# Shaping a nanobody against a Legionellales UPF0250 protein

A tyrosine on a beta strand is the landmark of this site, with a ring to pack against and a hydroxyl for hydrogen bonding. It belongs to our target, the UPF0250 protein NCTC12239_01719 from Legionellales, and our binder is a 124-residue nanobody. Every structure and verdict here comes from computation, not from a measurement of affinity.

Target sequence: MTKKSIIEFPCDFPVKIIGINSDVFLEEIRIIVNQHFPDFNHDNLTHKLSEKSSYLAITVTVCAINQEMLDSFYQDLTKHPDVKMVL

Starting nanobody: EVQLVESGGGLVQPGGSLRLSCAASGFSFFDLYPIGWVRRAPGKGEELVARILPVFDITSYADSVKGRFTISADISKNTAYLQMNSLRVEDTAVYYCAKARGFGGSDDPGSYYWGQGTLVTVSS

Predicted starting complex, target first:
Amino acid sequence: MTKKSIIEFPCDFPVKIIGINSDVFLEEIRIIVNQHFPDFNHDNLTHKLSEKSSYLAITVTVCAINQEMLDSFYQDLTKHPDVKMVL
Amino acid sequence: EVQLVESGGGLVQPGGSLRLSCAASGFSFFDLYPIGWVRRAPGKGEELVARILPVFDITSYADSVKGRFTISADISKNTAYLQMNSLRVEDTAVYYCAKARGFGGSDDPGSYYWGQGTLVTVSS
């Protein structure tokens, strides 16, 4: 599935973050989300463990006001050593 | 060594169905490698028509096949499937099972290792 539609801002944009399931991974991702989206409601974060609990998939829907905000968020997520995919 | 062995291609009439299989070895479906199906038809470029991340059952499809094709995986058998329904003449192509070179997802067929391919012909 392609996500290449023209984005109209502000928009609610779903982001999936997949990484190593360490004891601190979820909290570290929550910190990054809050740094980029200070008004984010953390009740709107969901997550799922892989079958062998080796990986965690985190889904957040963020309100982005422009493309720069999304790009900055993605850049910080991909810098995290335990993040393996951002969809 | 990564091996991808496709099967299930053949000749089918428009509106018909086929199910392709891809037996994979050399890597685990419990890991974060997307598996997909790329097709190549004469006079057209390569198209990634479907992709799955088996460990989380996360799927995506090209617009040209949405609603008609379904990708799935059996993690215990290390095997991926493409159920192709409502087939059209324009679906005629060689279909390649493909494994992403890294953990990241991509729509670029060049970021995948390809199998040998199985021919699908849709014709009256």
């Amino acid at each position: 599935m392609t996500k290449k539609s023209i984005i109209e801002f502000p928009c609610d944009f779903p982001v999936k973050i997949i990484g190593i399931n360490s004891d601190v991974f979820l909290e570290e991702i929550r910190i990054i989300v809050n740094q980029h989206f200070p008004d984010f409601n953390h009740d709107n974060l969901t997550h799922k463990l892989s079958e062998k609990s080796s990986y965690l998939a985190i889904t957040v829907t963020v309100c982005a006001i422009n493309q720069e905000m999304l790009d900055s968020f993605y850049q910080d997520l991909t810098k995290h050593p335990d993040v393996k995919m951002v969809l | 060594e990564v091996q991808l062995v496709e099967s299930g291609g053949g000749l089918v009439q428009p509106g018909g169905s086929l199910r392709l299989s891809c037996a994979a070895s050399g890597f685990s479906f419990f890991d974060l490698y997307p598996i997909g199906w790329v097709r190549r038809a004469p006079g057209k470029g390569e198209e990634l028509v479907a992709r799955i991340l088996p460990v989380f059952d996360i799927t995506s499809y090209a617009d040209s096949v949405k609603g008609r094709f379904t990708i799935s995986a059996d993690i215990s058998k290390n095997t991926a499937y493409l159920q192709m329904n409502s087939l059209r003449v324009e679906d005629t192509a060689v279909y390649y099972c493909a494994k992403a070179r890294g953990f990241g997802g991509s729509d670029d067929p060049g970021s995948y290792y390809w199998g040998q391919g199985t021919l699908v012909t849709v014709s009256s």

Numbering runs sequentially along each chain, with no antibody scheme. The tyrosine is target Y55, met by binder D31 and L32 from CDR1 and F56 from CDR2. The site also offers hydrophobic strand residues, including I18, M85 and L87, and a polar loop from S50 to K52. All mutations are in the binder, and each variant is built on and compared with the baseline, the best design so far.

## 1. D31->F

D31 in CDR1 hydrogen-bonds to target Y55. Can an aromatic ring take its place?

Result: Predicted binding is greatly reduced, and no reliable pose emerges. Phenylalanine cannot make the hydrogen bond, and its bulk may add to the cost.

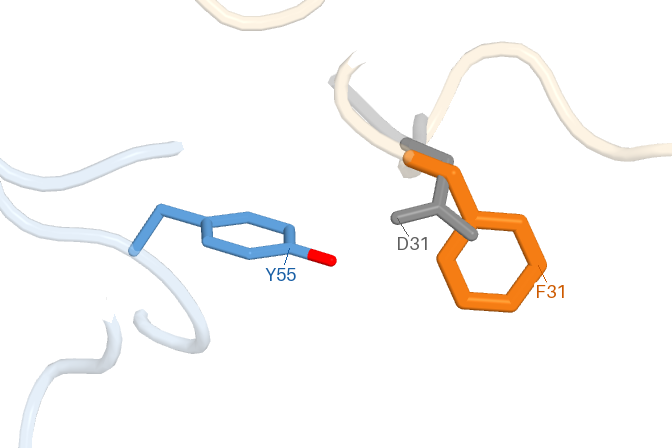
D31->F beside target Y55, with the old side chain gray, the new one orange and the target blue. Here and below, any dashes link polar atoms that lie close in one sampled model; some don't hold up in repeat predictions, and the text doesn't count them.

## 2. F56->N

F56 in CDR2 lies against target I18, K48, L49, S50, Y55, L56 and A57. What happens with a small amide here?

Result: The calculation strongly disfavors it and cannot place the binder with confidence. Asparagine is probably too small and polar to cover the surface that the ring buries.

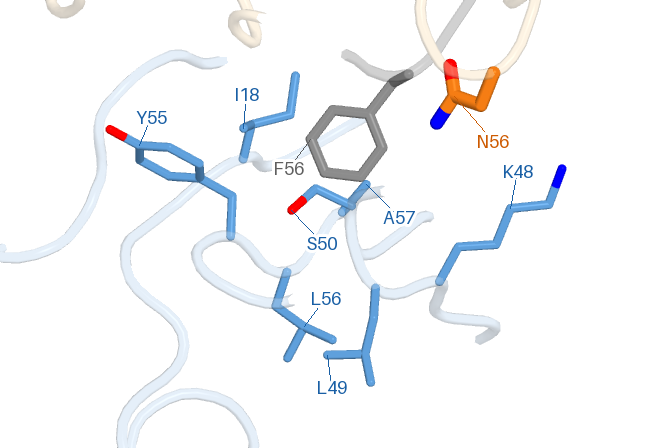
F56->N among target I18, K48, L49, S50, Y55, L56 and A57.

## 3. F103->Y

In CDR3, F103 rests on target K84. Does adding a hydroxyl matter?

Result: Predicted binding is essentially unchanged, so the baseline stays. Y103 still rests on K84, suggesting that the hydroxyl adds little. Elsewhere, binder F56 loses its contact with target L49.

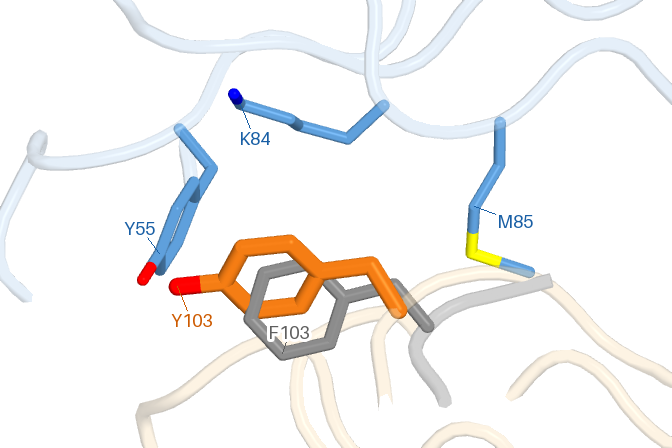
F103->Y near target Y55, K84 and M85.

## 4. F56->Y and G104->L

F56 covers the patch around target I18 and Y55, while G104 in CDR3 grazes target M85. What if both grow?

Result: Predicted affinity is far lower, with no dependable model of the complex. A buried hydroxyl or the loss of a flexible glycine could be responsible, but this variant cannot separate them.

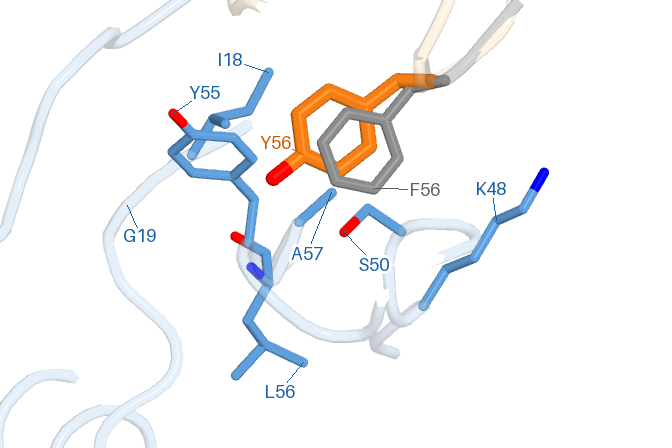
F56->Y laid onto the earlier design's pose, near target I18, K48, S50 and Y55.

## 5. L53->W and G105->Y

L53 in CDR2 sits against target M85, which G105 in CDR3 only brushes. Do large aromatics suit this methionine?

Result: The pair is predicted to be severely damaging, and the binder's placement becomes uncertain. Methionine often packs well with rings, but either of these may need more room than it has.

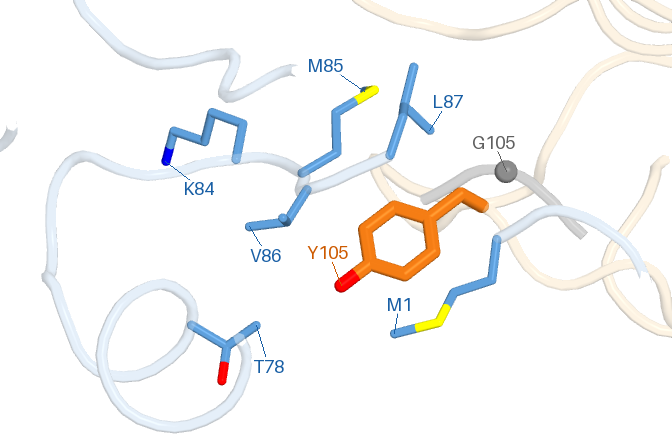
G105->Y with nearby target residues, including K84, M85, V86 and L87.

## 6. P34->L and L53->F

P34 in CDR1 makes glancing contact with target M85, where L53 packs. How do leucine and phenylalanine fare in their places?

Result: Predicted binding drops sharply, leaving no trustworthy pose. The ring may crowd M85, or removing proline may alter CDR1; neither mutation can be blamed alone.

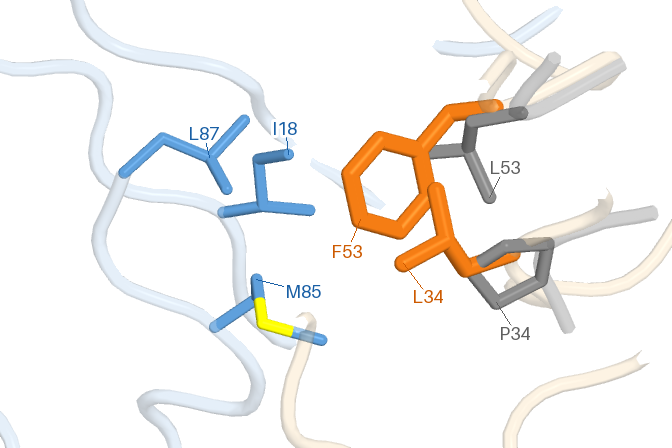
P34->L and L53->F beside target I18, M85 and L87.

## 7. F30->H

F30 in CDR1 leans on the target's loop residues E51 and K52. What does a smaller, more polar ring do?

Result: Predicted binding is improved, and F30->H enters the baseline. H30 keeps the contact with K52 but not E51. The contacts alone do not explain the gain, though histidine may suit this charged loop better than a purely hydrophobic ring.

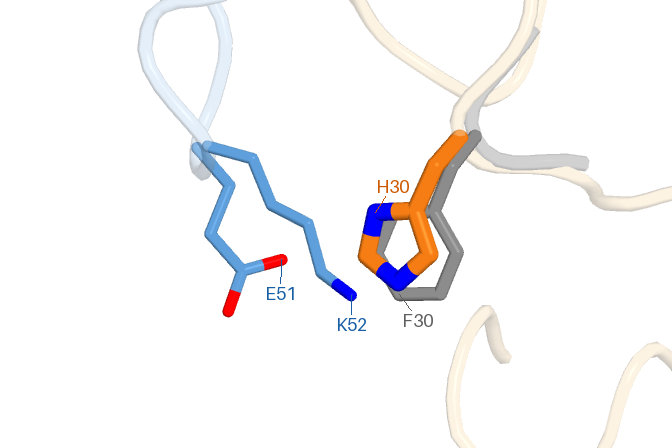
F30->H next to target E51 and K52.

## 8. D31->A and L53->D

D31 bonds to target Y55, and L53 meets target M85. What if the first position loses a carboxylate and the second gains one?

Result: This variant is heavily disfavored by the calculation, which finds no convincing pose. Alanine cannot supply the hydrogen bond, and aspartate puts charge beside a hydrophobic residue. Either or both could matter.

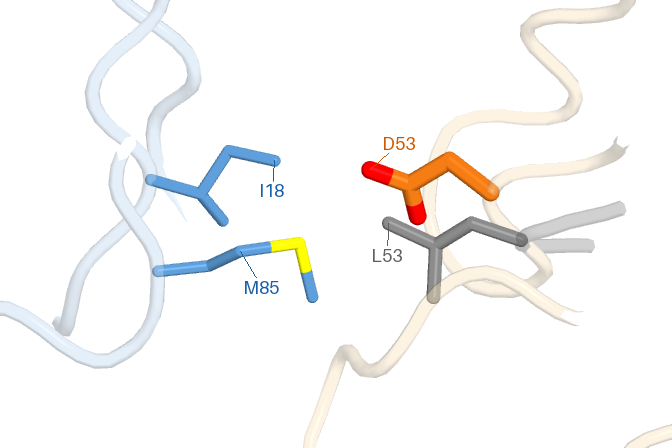
L53->D near target I18 and M85.

## 9. F56->Y

In this baseline, F56 contacts target I18, L49, S50, Y55, L56 and A57. How does tyrosine behave as the sole mutation?

Result: Predicted affinity is much lower, and the complex cannot be modelled confidently. One hydroxyl is enough to do this. Taken with F56->N, it suggests a snug site that wants a nonpolar ring.

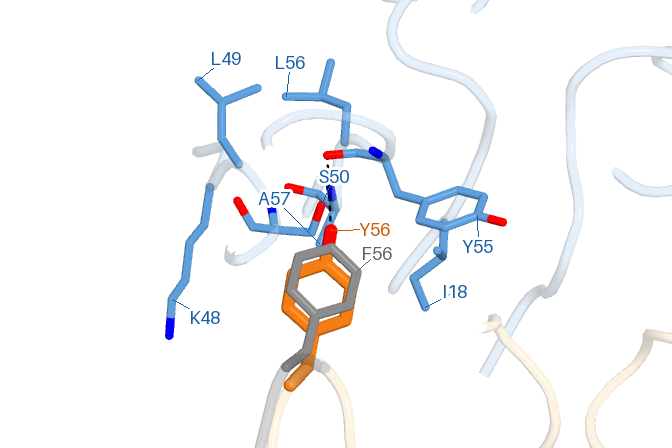
F56->Y among target I18, K48, L49, S50, Y55, L56 and A57.

## 10. F56->Y and F103->Q

Tyrosine again replaces F56 on the patch around target I18, while glutamine replaces F103 against target K84. Does a possible hydrogen-bond partner for the lysine change the picture?

Result: Predicted binding is again greatly reduced, without a reliable pose. F56->Y could account for that by itself, so we learn little about the glutamine.

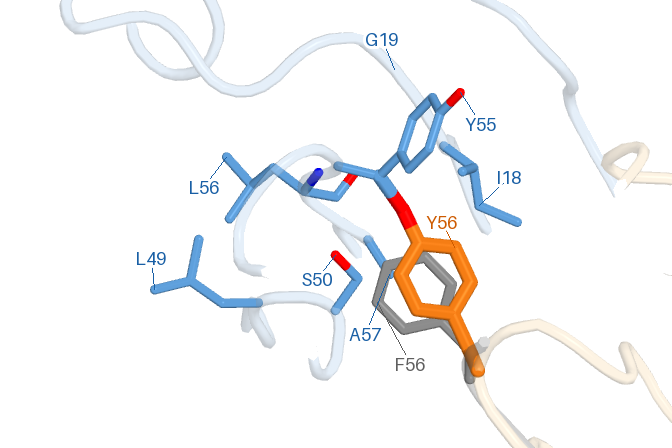
F56->Y with surrounding target residues, including I18, S50, Y55 and A57.

## 11. L32->I

L32 in CDR1 touches target I18, Y55 and K84. Is its isomer an equal substitute?

Result: The calculation disfavors the swap. I32 retains Y55 and K84 but loses I18. Since size and hydrophobicity hardly differ, shape is the likely cause: isoleucine branches closer to the backbone.

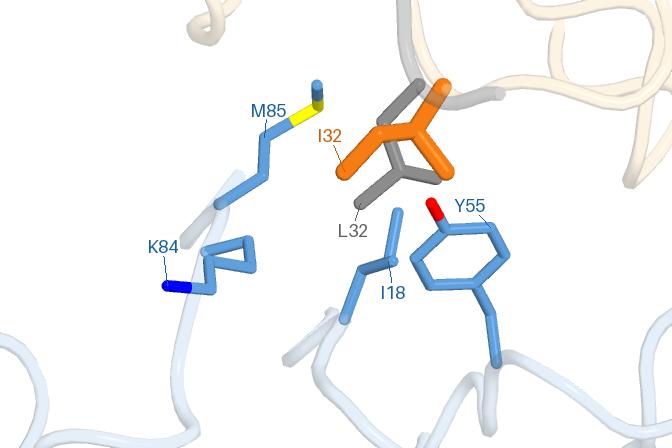
L32->I beside target I18, Y55, K84 and M85.

## 12. F103->Y

F103 still lies against target K84. With H30 now in the binder, does tyrosine get a different answer?

Result: It is predicted to be tolerated, with no clear gain, and is not kept. Y103 preserves the K84 contact, presumably because either ring can rest along the lysine's hydrocarbon stem.

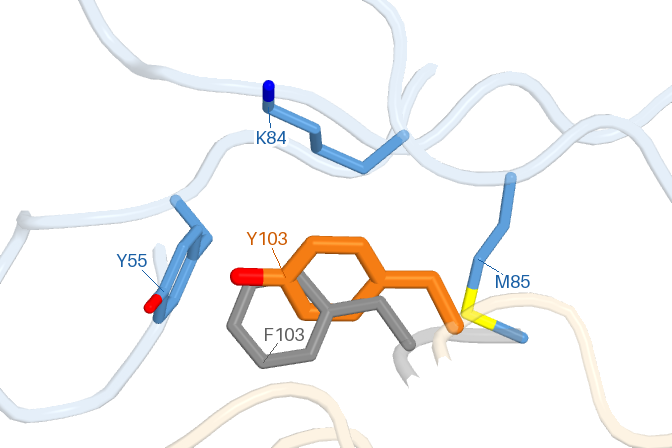
F103->Y alongside target Y55, K84 and M85.

## 13. V55->T

The binder's V55, in CDR2, just reaches target S50. What follows from exchanging a methyl for a hydroxyl?

Result: Predicted affinity is about the same, and valine stays. T55 lightly touches target S50 and Y55, probably too lightly for its polarity to count.

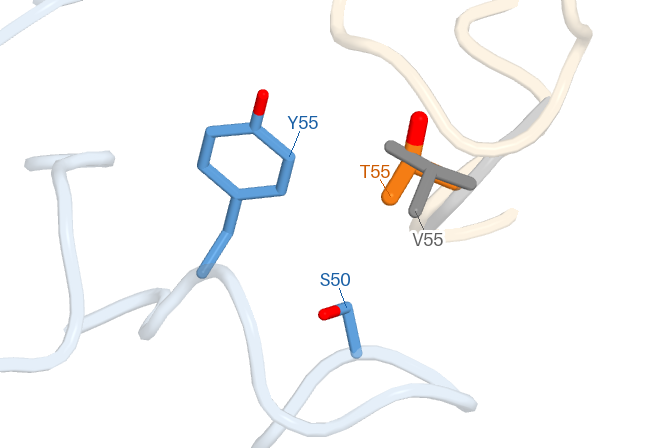
Binder V55->T near target S50 and Y55.

## 14. P34->W

In the current baseline, P34 has no consistent contact with the target. What happens with the largest side chain here?

Result: The mutation is predicted to be advantageous and joins the baseline. W34 packs against target M85 and L87, and binder L32 now reaches M85 too. The indole seems to cover hydrophobic surface that proline leaves open. Proline is thus dispensable, which casts suspicion on L53->F in variant 6 without clearing P34->L.

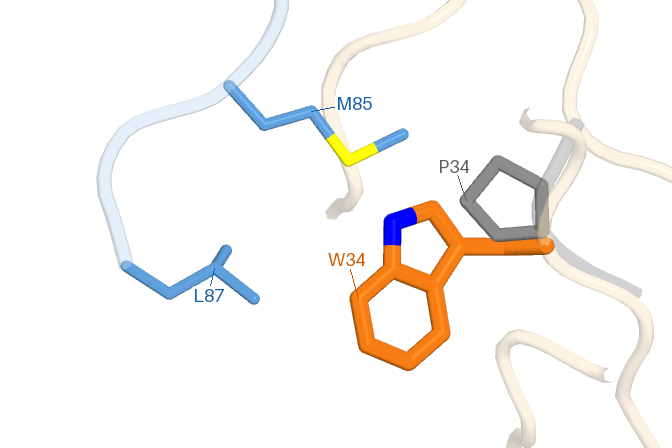
P34->W with target M85 and L87.

## 15. G110->S

G110 in CDR3 makes no lasting contact with the target. Does giving it a small side chain have an effect?

Result: Predicted binding is effectively unchanged, and the baseline keeps glycine. S110 does not engage the target either, which probably explains the indifference.

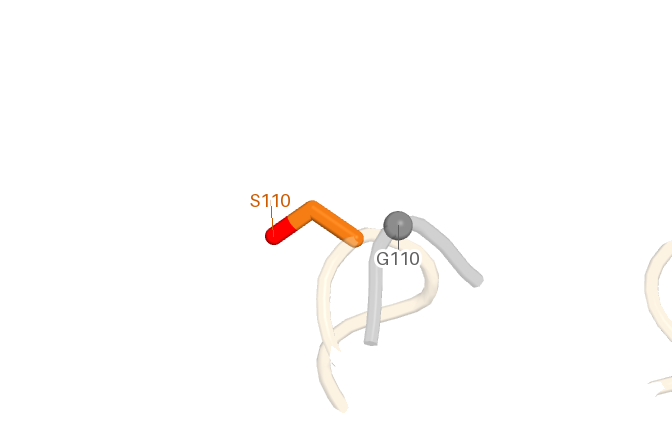
G110->S, with no target residue close enough to draw.

## 16. Y33->N and F103->L

Y33 in CDR1 has no regular partner on the target, and F103 now only skims target K84. What if both rings give way to smaller side chains?

Result: Predicted affinity is higher, and both mutations pass into the baseline. L103 nestles against target K84 and M85, while N33 still lacks a partner. A better fit for leucine is plausible, but asparagine could influence the shape of CDR1, so the credit belongs to the pair.

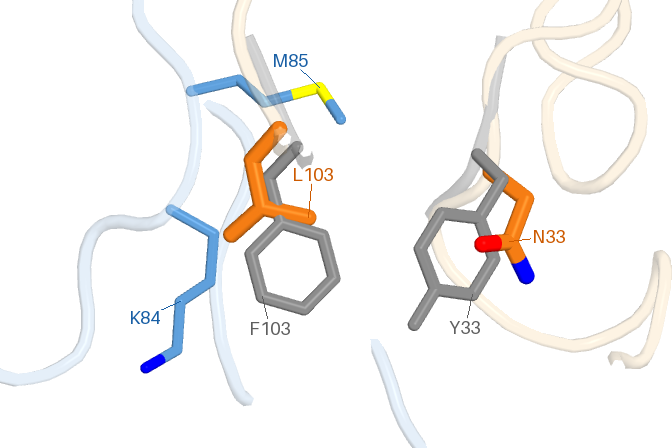
Y33->N and F103->L with target K84 and M85.

## 17. L53->D

L53 continues to sit on target M85, now shared with binder L32, W34 and L103. Can this position take a charge?

Result: Predicted binding is sharply reduced. D53 hardly reaches M85, and binder D31 loses its hydrogen bond to target Y55. A carboxylate is costly to bury beside methionine, and the disturbance appears to spread across the interface.

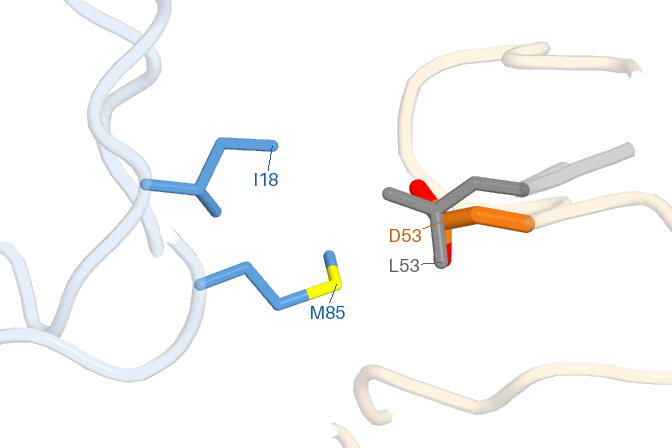
L53->D beside target I18 and M85.

## 18. D31->V

The baseline retains the hydrogen bond from D31 to target Y55. How does a compact hydrophobic residue compare?

Result: Valine is disfavored by the calculation. V31 makes only faint contact with Y55 and cannot replace the bond. Phenylalanine and alanine lack that ability too, so the polar interaction probably matters, although alanine is never tested alone.

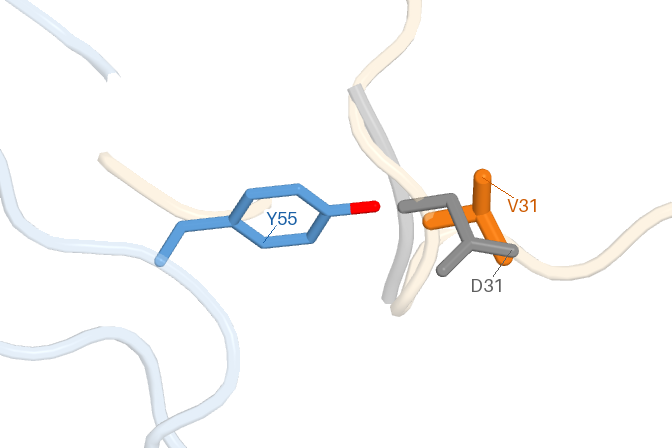
D31->V next to target Y55.

## 19. I58->D

I58 in CDR2 lies against target K16 and L87. What comes of offering the lysine an opposite charge?

Result: Predicted affinity is lower, so isoleucine stays. D58 keeps the K16 contact and forms a salt bridge there, but it loses L87, and the bond from binder D31 to target Y55 disappears. The new ion pair apparently does not repay those losses.

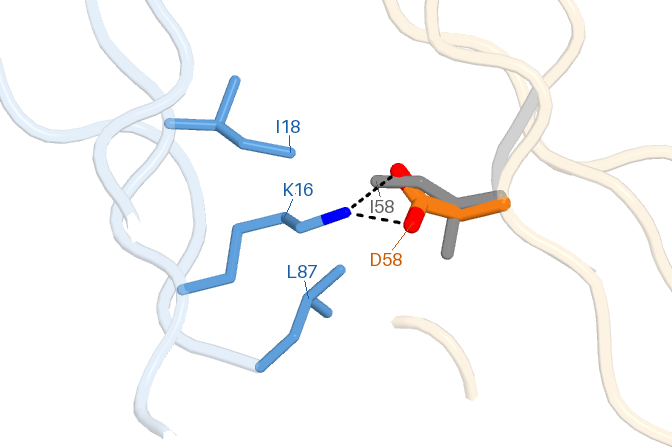
I58->D near target K16, I18 and L87.

## What this target wants from a binder

The best design is variant 16, carrying F30->H, Y33->N, P34->W and F103->L. Its predicted binding is greatly improved over the start, though confidence in the modelled interface is only moderate.

Final nanobody: EVQLVESGGGLVQPGGSLRLSCAASGFSFHDLNWIGWVRRAPGKGEELVARILPVFDITSYADSVKGRFTISADISKNTAYLQMNSLRVEDTAVYYCAKARGLGGSDDPGSYYWGQGTLVTVSS

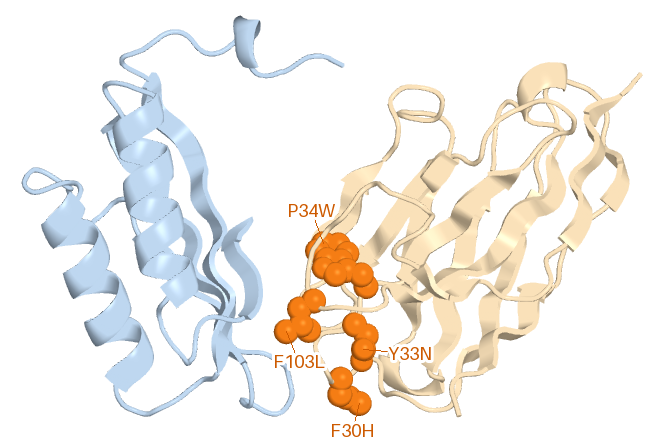
The final complex, with the target pale blue, the binder pale orange and side chains that differ from the start as orange spheres.

Around target Y55 and I18, the predictions favor three binder residues: F56 as a nonpolar ring, D31 as a hydrogen-bond partner for the tyrosine, and L32 with the shape to reach I18. They disfavor polar groups at position 56, even a single hydroxyl, along with hydrophobic replacements at 31 and isoleucine at 32.

Over target K84, M85 and L87, they favor hydrophobic cover from binder W34, L53 and I58, and from L103, whose gain is seen only together with N33. Aspartate is disfavored at 53 and 58, even where it makes a salt bridge. Aromatics at 53 and bulky residues at 104 or 105 deserve caution, although that evidence comes only from paired mutations.

At the margins, the calculations tolerate small changes at binder positions 55 and 110, and prefer histidine to phenylalanine at position 30, beside the target's charged loop.